# Nanobody variants against a Lactococcus ArsR family transcriptional regulator

The target is an ArsR family transcriptional regulator from Lactococcus.

Target sequence: MIKLYFINHCYSSKRAREWLTSYNIPFTEINVAKDDLSTSDFLHILSLTENGIDDILLERSTMYKKYHHSFEESSLSEMISFLKRYRTVIRTPIIVDETKLLVGFTENRARKFLPRFHKNIYFDFMAENKAE

Starting nanobody, numbered sequentially along the chain: QVQLVESGGGVVQPGRSLRLSCAASGFLRHMFLEGWYRQAPGKQRELVASIIPLDGRTNYADSVKGRFTISRDNSKNTMYLQMNSLKPEDTAVYYCAKAKGGRSDAPNSYWGQGTQVTVSS

Predicted starting complex, target first:
Amino acid sequence: MIKLYFINHCYSSKRAREWLTSYNIPFTEINVAKDDLSTSDFLHILSLTENGIDDILLERSTMYKKYHHSFEESSLSEMISFLKRYRTVIRTPIIVDETKLLVGFTENRARKFLPRFHKNIYFDFMAENKAE
Amino acid sequence: QVQLVESGGGVVQPGRSLRLSCAASGFLRHMFLEGWYRQAPGKQRELVASIIPLDGRTNYADSVKGRFTISRDNSKNTMYLQMNSLKPEDTAVYYCAKAKGGRSDAPNSYWGQGTQVTVSS
């Protein structure tokens, strides 16, 4: 099941919702500003990232700019706690399912969520299965 | 720059044990995944074991399940691989690695220089 992590008054979040709806793609929505965000949510997202927590930080946000120099000494657990407290530092939208992740929205990169584009996603933790 | 250093490799007889250690020369912030890889001559590098430091979840290659154990000492920021019941096919250079994200081939992965393990009679 696709999850859309969004925030109100974000044009990219609105575009992502409209895109998923226009293709009749089923999804659930999670309001990053208001809903509970568990450590399990972050672990799943991070398991699909290339660069870890850095892939979901909004560098132009006020709280990022205020605290970013302290991030170099922070553990991942401390960073997750920071993001739970300062939700505006989380990049939105985040579109994720069991195997695929998109942070931010562009139509070209979102195509991997279409039913017709069903390449297997290979995870580095396990033996890889190549589709050749 | 932070470097990873493996130790504990050597030459042992089949059925014996070795323990590998991986130490970092500095603090590696925001690491999501840590693990051990190995590469035998003429073969591709393969995952042996991995651990997610945040929750302790581990994963093993089928060829080593039940024989190898990955662990961490959080106080020393050191990762270990306990290798029991060693077989000749375990002969390889063993590398430790740490990564920021769940994709282990990510550009922000850190690798050690490797330690040789040789299992022969």

All structures and outcomes here are computed, and none is measured.

## L54->V and G102->D

All told, this candidate is predicted to bind far more weakly than the starting design, which remains the parent sequence. Binder L54, in CDR2, rests against target L43 and S77, while G102, in CDR3, forms backbone hydrogen bonds with target L46 and T49. Aspartate may crowd that close approach, but the candidate has no reliable pose, and the shorter valine could also contribute.

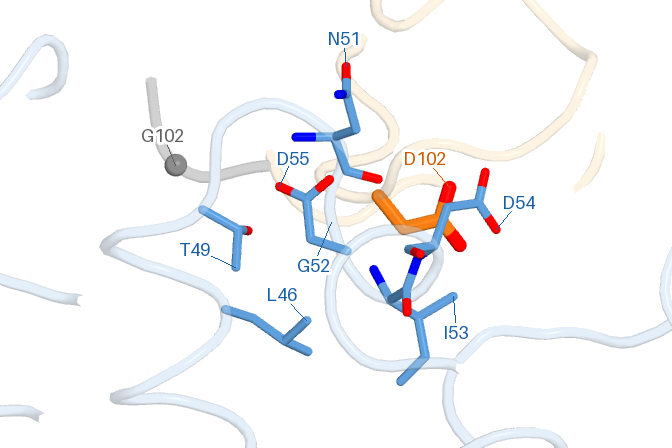
G102->D overlaid on the parent pose near target L46, T49 and N51, with the old residue gray, the new one orange and the target blue. Only one of the repeated predictions is pictured each time, with dashes for its possible hydrogen bonds; the discussion ignores those that don't recur across predictions.

## L33->T and D55->G

On a quick pass, this pair seems to hurt predicted binding badly and is dropped. Binder L33, in CDR1, has no consistent target contact, whereas binder D55, in CDR2, touches target L43. Glycine would remove that side chain and might loosen the loop, though without a dependable model of the complex neither change can be singled out.

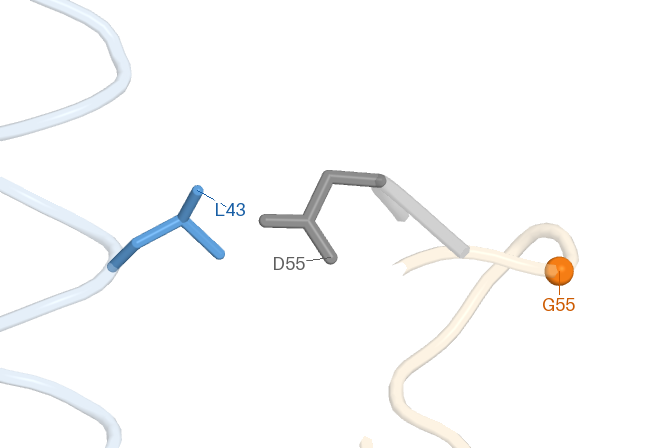
Binder D55->G overlaid on the parent pose beside target L43.

## F32->Y and L54->R

The predicted binding call for these changes is a large loss, so the parent sequence stands. Binder F32, in CDR1, lies against target L43, L46, S47 and L76, and binder L54 shares the L43 contact. No trustworthy pose emerges. One plausible reading is that this leucine-rich patch poorly accommodates an added hydroxyl, a positive charge or both.

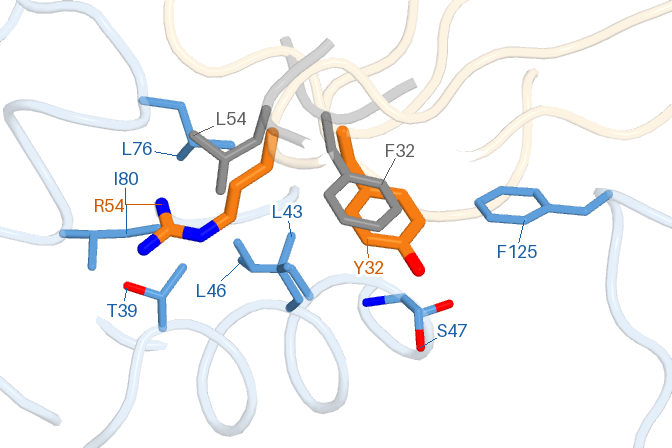
F32->Y and L54->R overlaid on the parent pose near target L43, L46, S47 and L76.

## H30->V and G101->L

Overall, this variant is expected to bind far more weakly and is set aside. Binder H30, in CDR1, contacts target I53, F71 and M79 and hydrogen-bonds to the backbone of target F71 and S74, which a valine side chain cannot do. Binder G101, in CDR3, skims target L46 and the T49 to G52 loop, where leucine may not fit. Both explanations are inferences, since the candidate's placement is uncertain.

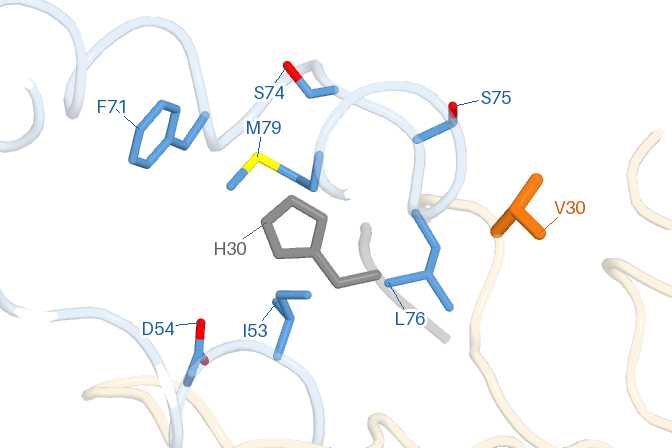
H30->V overlaid on the parent pose among target I53, F71, S74 and M79.

## F32->Q and N108->L

At a glance, these changes seem to hurt modelled binding severely, and neither is kept. Glutamine replaces the binder ring that covers the target's leucines with a polar amide. In CDR3, leucine cannot reproduce the side-chain hydrogen bond from binder N108 to target N51. Either mismatch could explain why no convincing complex is found.

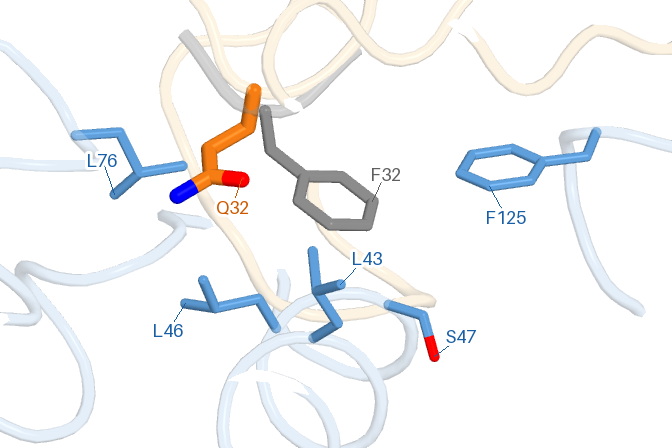
F32->Q overlaid on the parent pose near target L43, L46, S47 and L76.

## L54->F and R103->Y

The computed binding call here is essentially no change, and the parent sequence stays. Binder F54 retains target L43 and S77 and also reaches T39, L76 and I80. In CDR3, Y103 lies along target L48, T49 and E50 as arginine does, but loses the backbone hydrogen bond to T49. Binder H30 also loses target I53, and binder F32 loses target L76, so gains and losses may cancel.

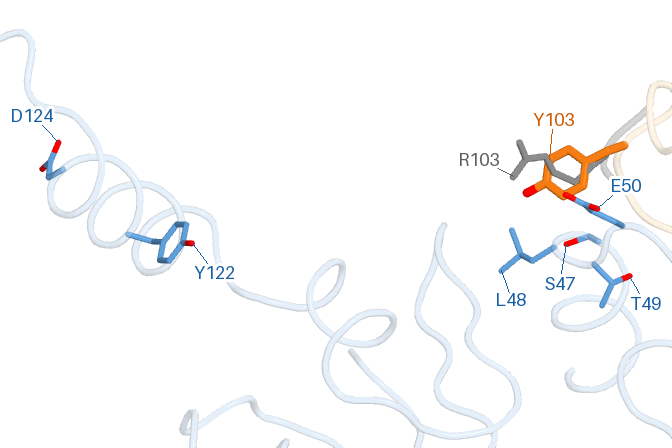
R103->Y beside target L48, T49 and E50.

## F27->R and L33->F

All told, this candidate is predicted to bind about as well as the parent sequence and is not carried forward. Binder F27, in CDR1, has no steady contact, while R27 forms a salt bridge with target E73 and a hydrogen bond to the E72 backbone. Binder position 33 stays unengaged. Binder H30 picks up target L76 as F32 loses it, and binder L54 gains target I80. The added contacts bring no evident net benefit.

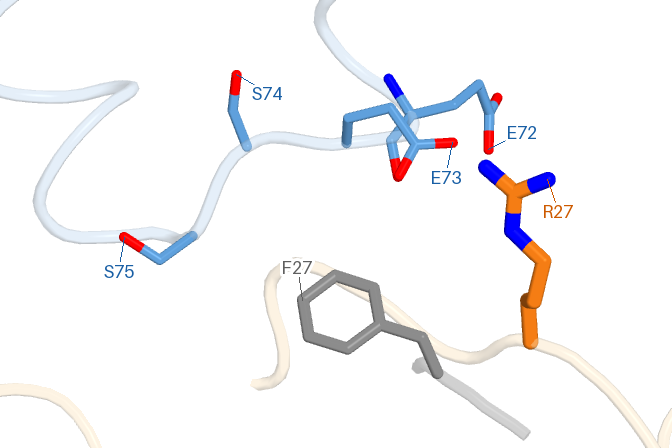
F27->R beside target E72, E73, S74 and S75.

## R29->S and M31->V

On a quick pass, this CDR1 pair seems to help predicted binding, and the candidate becomes the parent sequence. Binder R29 leans on target E72, whereas S29 only grazes target F71, E72 and S74. Either residue at binder position 31 just brushes target L76.

Between them, binder H30 gains contact with target L76 and trades its hydrogen bond to the S74 backbone for one to that side chain. Binder K100 loses its packing against target N51. A resettling of CDR1 may underlie the gain, but neither change is isolated.

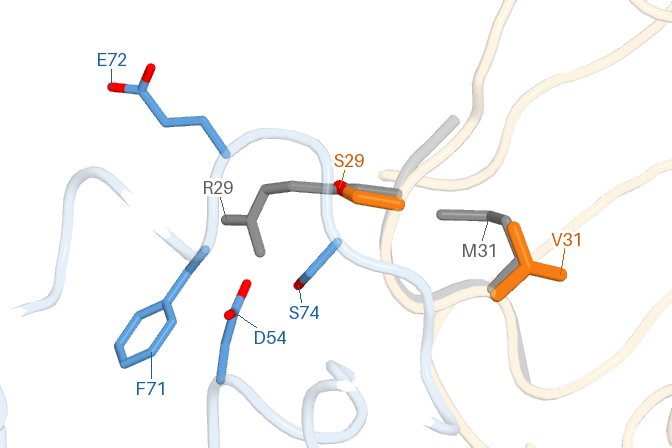
R29->S and M31->V near target D54, F71, E72 and S74.

## H30->T and K100->T

The predicted binding call for the two threonines is a large loss, and both are discarded. In the parent sequence, binder H30 nestles against target I53, L76 and M79 and hydrogen-bonds to S74. Binder K100, in CDR3, forms a salt bridge with target D54. Threonine offers neither the ring nor the charge, and the candidate cannot be placed reliably. Both candidates replacing H30 fare very poorly, which suggests it matters, although each carries a second change.

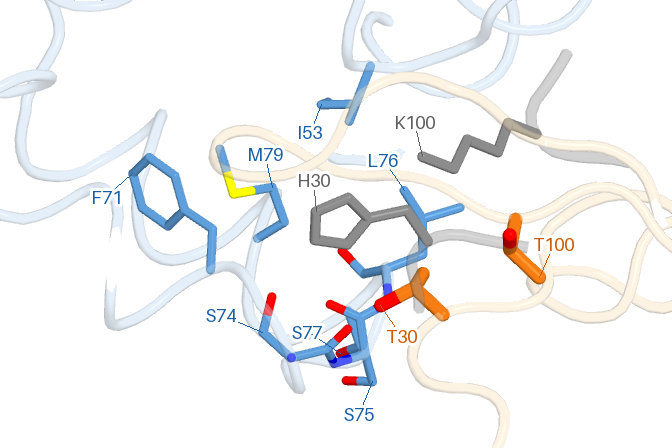
H30->T and K100->T overlaid on the parent pose near target I53, S74, L76 and M79.

## F32->L, K100->H and S104->L

Taken together, these changes are predicted to strengthen binding, and all three enter the parent sequence. Binder L32 keeps target L46, S47 and L76 but no longer reaches L43. Binder H100 gives up lysine's salt bridge with target D54 and only skims N51, G52 and I53. CDR3 position 104 has no consistent contact before or after.

Elsewhere, binder S29 gains contact with target E72, while the hydrogen bonds from binder H30 to the target S74 side chain and from binder G102 to target L46 disappear. These contacts do not explain the improvement.

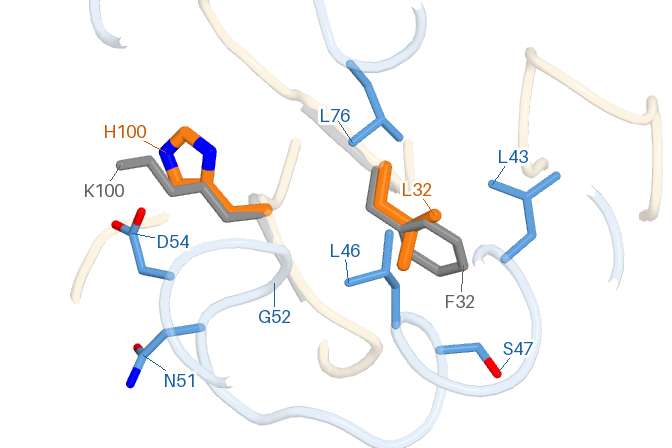
F32->L and K100->H with target L43, L46, N51, D54 and L76.

## F27->V and H100->W

At a glance, this pair seems to hurt computed binding, so the parent sequence is retained. Binder F27 by now lies across target E73, S74 and S75, and the smaller valine loses those contacts. Binder W100 adds a backbone hydrogen bond with target G52, which histidine only grazes. Binder L32 loses target L76, and binder H30 alters its hydrogen bonding to the target S74 backbone. Lost packing may outweigh the new bond, though tryptophan's bulk could also be a cost.

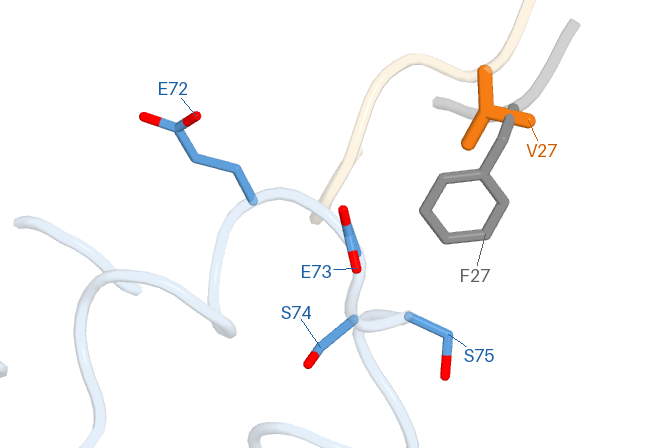
F27->V beside target E72, E73, S74 and S75.

## S29->R and L32->F

The predicted binding call for restoring these two starting residues is a gain, and this candidate becomes the parent sequence. Binder R29 keeps serine's contact with target E72 and adds salt bridges to target D54 and E72. Binder F32 again reaches target L43 as well as L46, S47 and L76. Binder G102 recovers its backbone bond with target L46 and binder H100 settles against target N51, although binder F27 loses target S75.

A positive charge between two acids and a larger ring over the leucines both make chemical sense, but their shares cannot be separated.

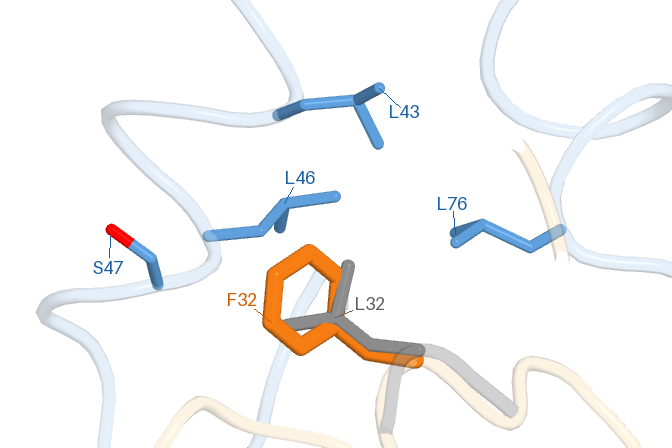
L32->F against target L43, L46, S47 and L76.

## F32->L, L54->Y and H100->G

All told, this variant is expected to bind more weakly and is not kept. Binder L32 again falls short of target L43, and binder G100 only brushes the target N51 that histidine rests on. Binder Y54 adds target T39 and S77 to leucine's contacts with L43 and L76, apparently without compensating. Because F32->L also appears in an improved candidate, the loss cannot simply be assigned to it.

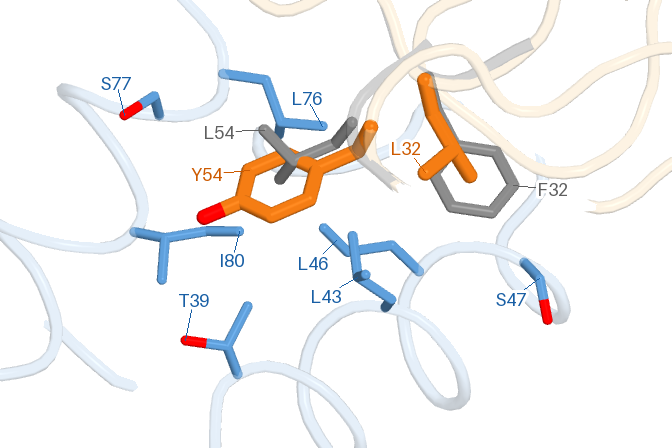
L54->Y and F32->L near target T39, L43, L46, L76 and S77.

## L28->I and A99->S

On a quick pass, these changes seem binding-neutral in the prediction, leaving the parent sequence in place. Binder position 28, in CDR1, makes no lasting contact as leucine or isoleucine. In CDR3, S99 just reaches target E50, whereas alanine has no steady partner. Conservative changes at the margin of the interface plausibly have little to disturb.

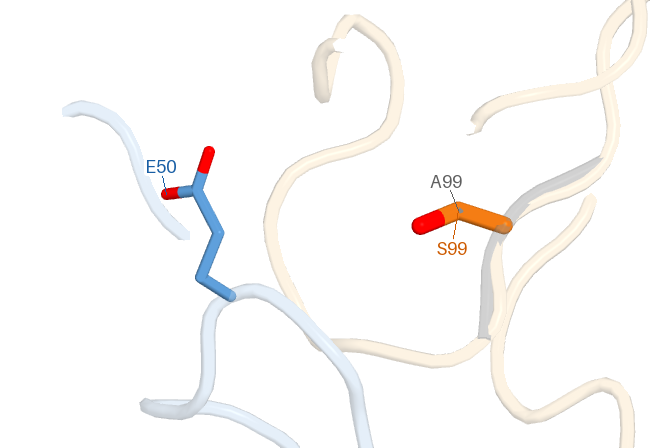
A99->S near target E50, with the parent binder overlaid on the candidate's pose.

## L54->Y and G101->E

The computed binding call for this pair is a large loss, with no reliable pose, and the parent sequence stands. Binder L54 contacts target L43 and L76, while binder G101 lies lightly along target L46 and T49 to G52. Glutamate may crowd that loop or be repelled by target E50. The milder loss in the other Y54 candidate and the severe one involving G101->L point toward position 101, without proving it responsible.

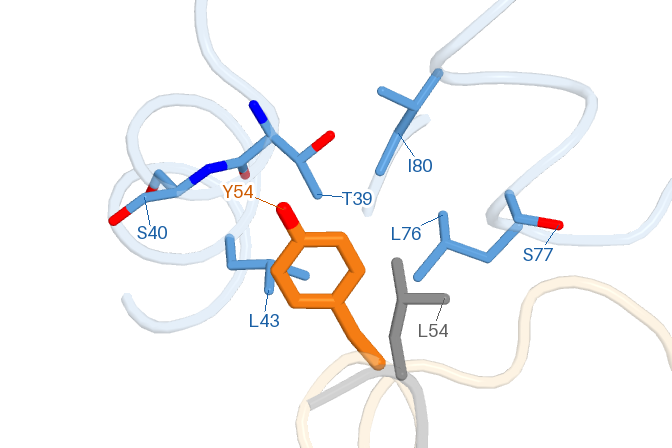
L54->Y overlaid on the parent pose near target T39, L43, L76, S77 and I80.

## The design with M31->V, K100->H and S104->L

The best design overall is the candidate made by S29->R and L32->F. It differs from the start only by M31->V, K100->H and S104->L, has a confidently modelled interface, and is predicted to bind far more strongly. Of those three residues only H100 makes a firm target contact, so direct contacts leave much of the gain unexplained.

Final sequence: QVQLVESGGGVVQPGRSLRLSCAASGFLRHVFLEGWYRQAPGKQRELVASIIPLDGRTNYADSVKGRFTISRDNSKNTMYLQMNSLKPEDTAVYYCAKAHGGRLDAPNSYWGQGTQVTVSS

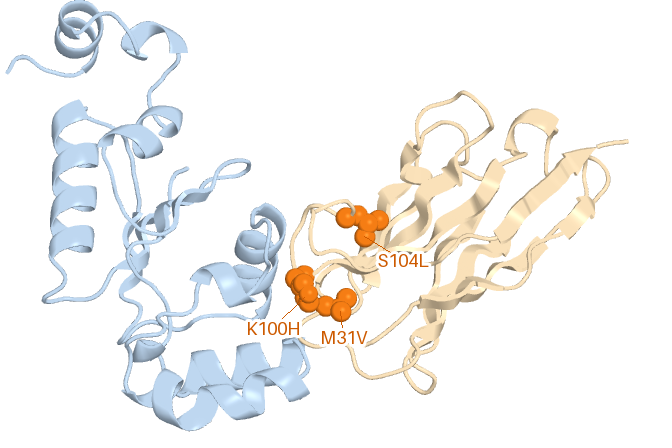
The whole final complex, with the target pale blue, the binder pale orange and side chains that differ from the start as orange spheres.

## What this target wants from a binder

The predictions favor a binder anchored through CDR1. Binder H30 combines ring packing against target I53, F71 and M79 with hydrogen bonds to the target backbone. Binder position 32 suits a hydrophobic side chain over target L43, L46 and L76, with phenylalanine in the best design and leucine tolerated. Alongside these, the best design sets an aromatic F27 against target E73 and S74, and a positive R29 between target D54 and E72.

In CDR2, binder L54 and D55 cover target L43, and larger aromatics at position 54 show no clear advantage. In CDR3, the predictions favor glycines at 101 and 102, which probably let the backbone approach target L46 and T49. Binder H100 packs against target N51 and binder N108 hydrogen-bonds to it, while a salt bridge from position 100 appears dispensable.

Since every candidate combines changes, the cautions are inferences. The predictions argue against replacing binder H30, shrinking F27 or binder D55, adding side chains at 101 or 102, and bringing polar or charged groups onto the target's leucine patch from positions 32 and 54.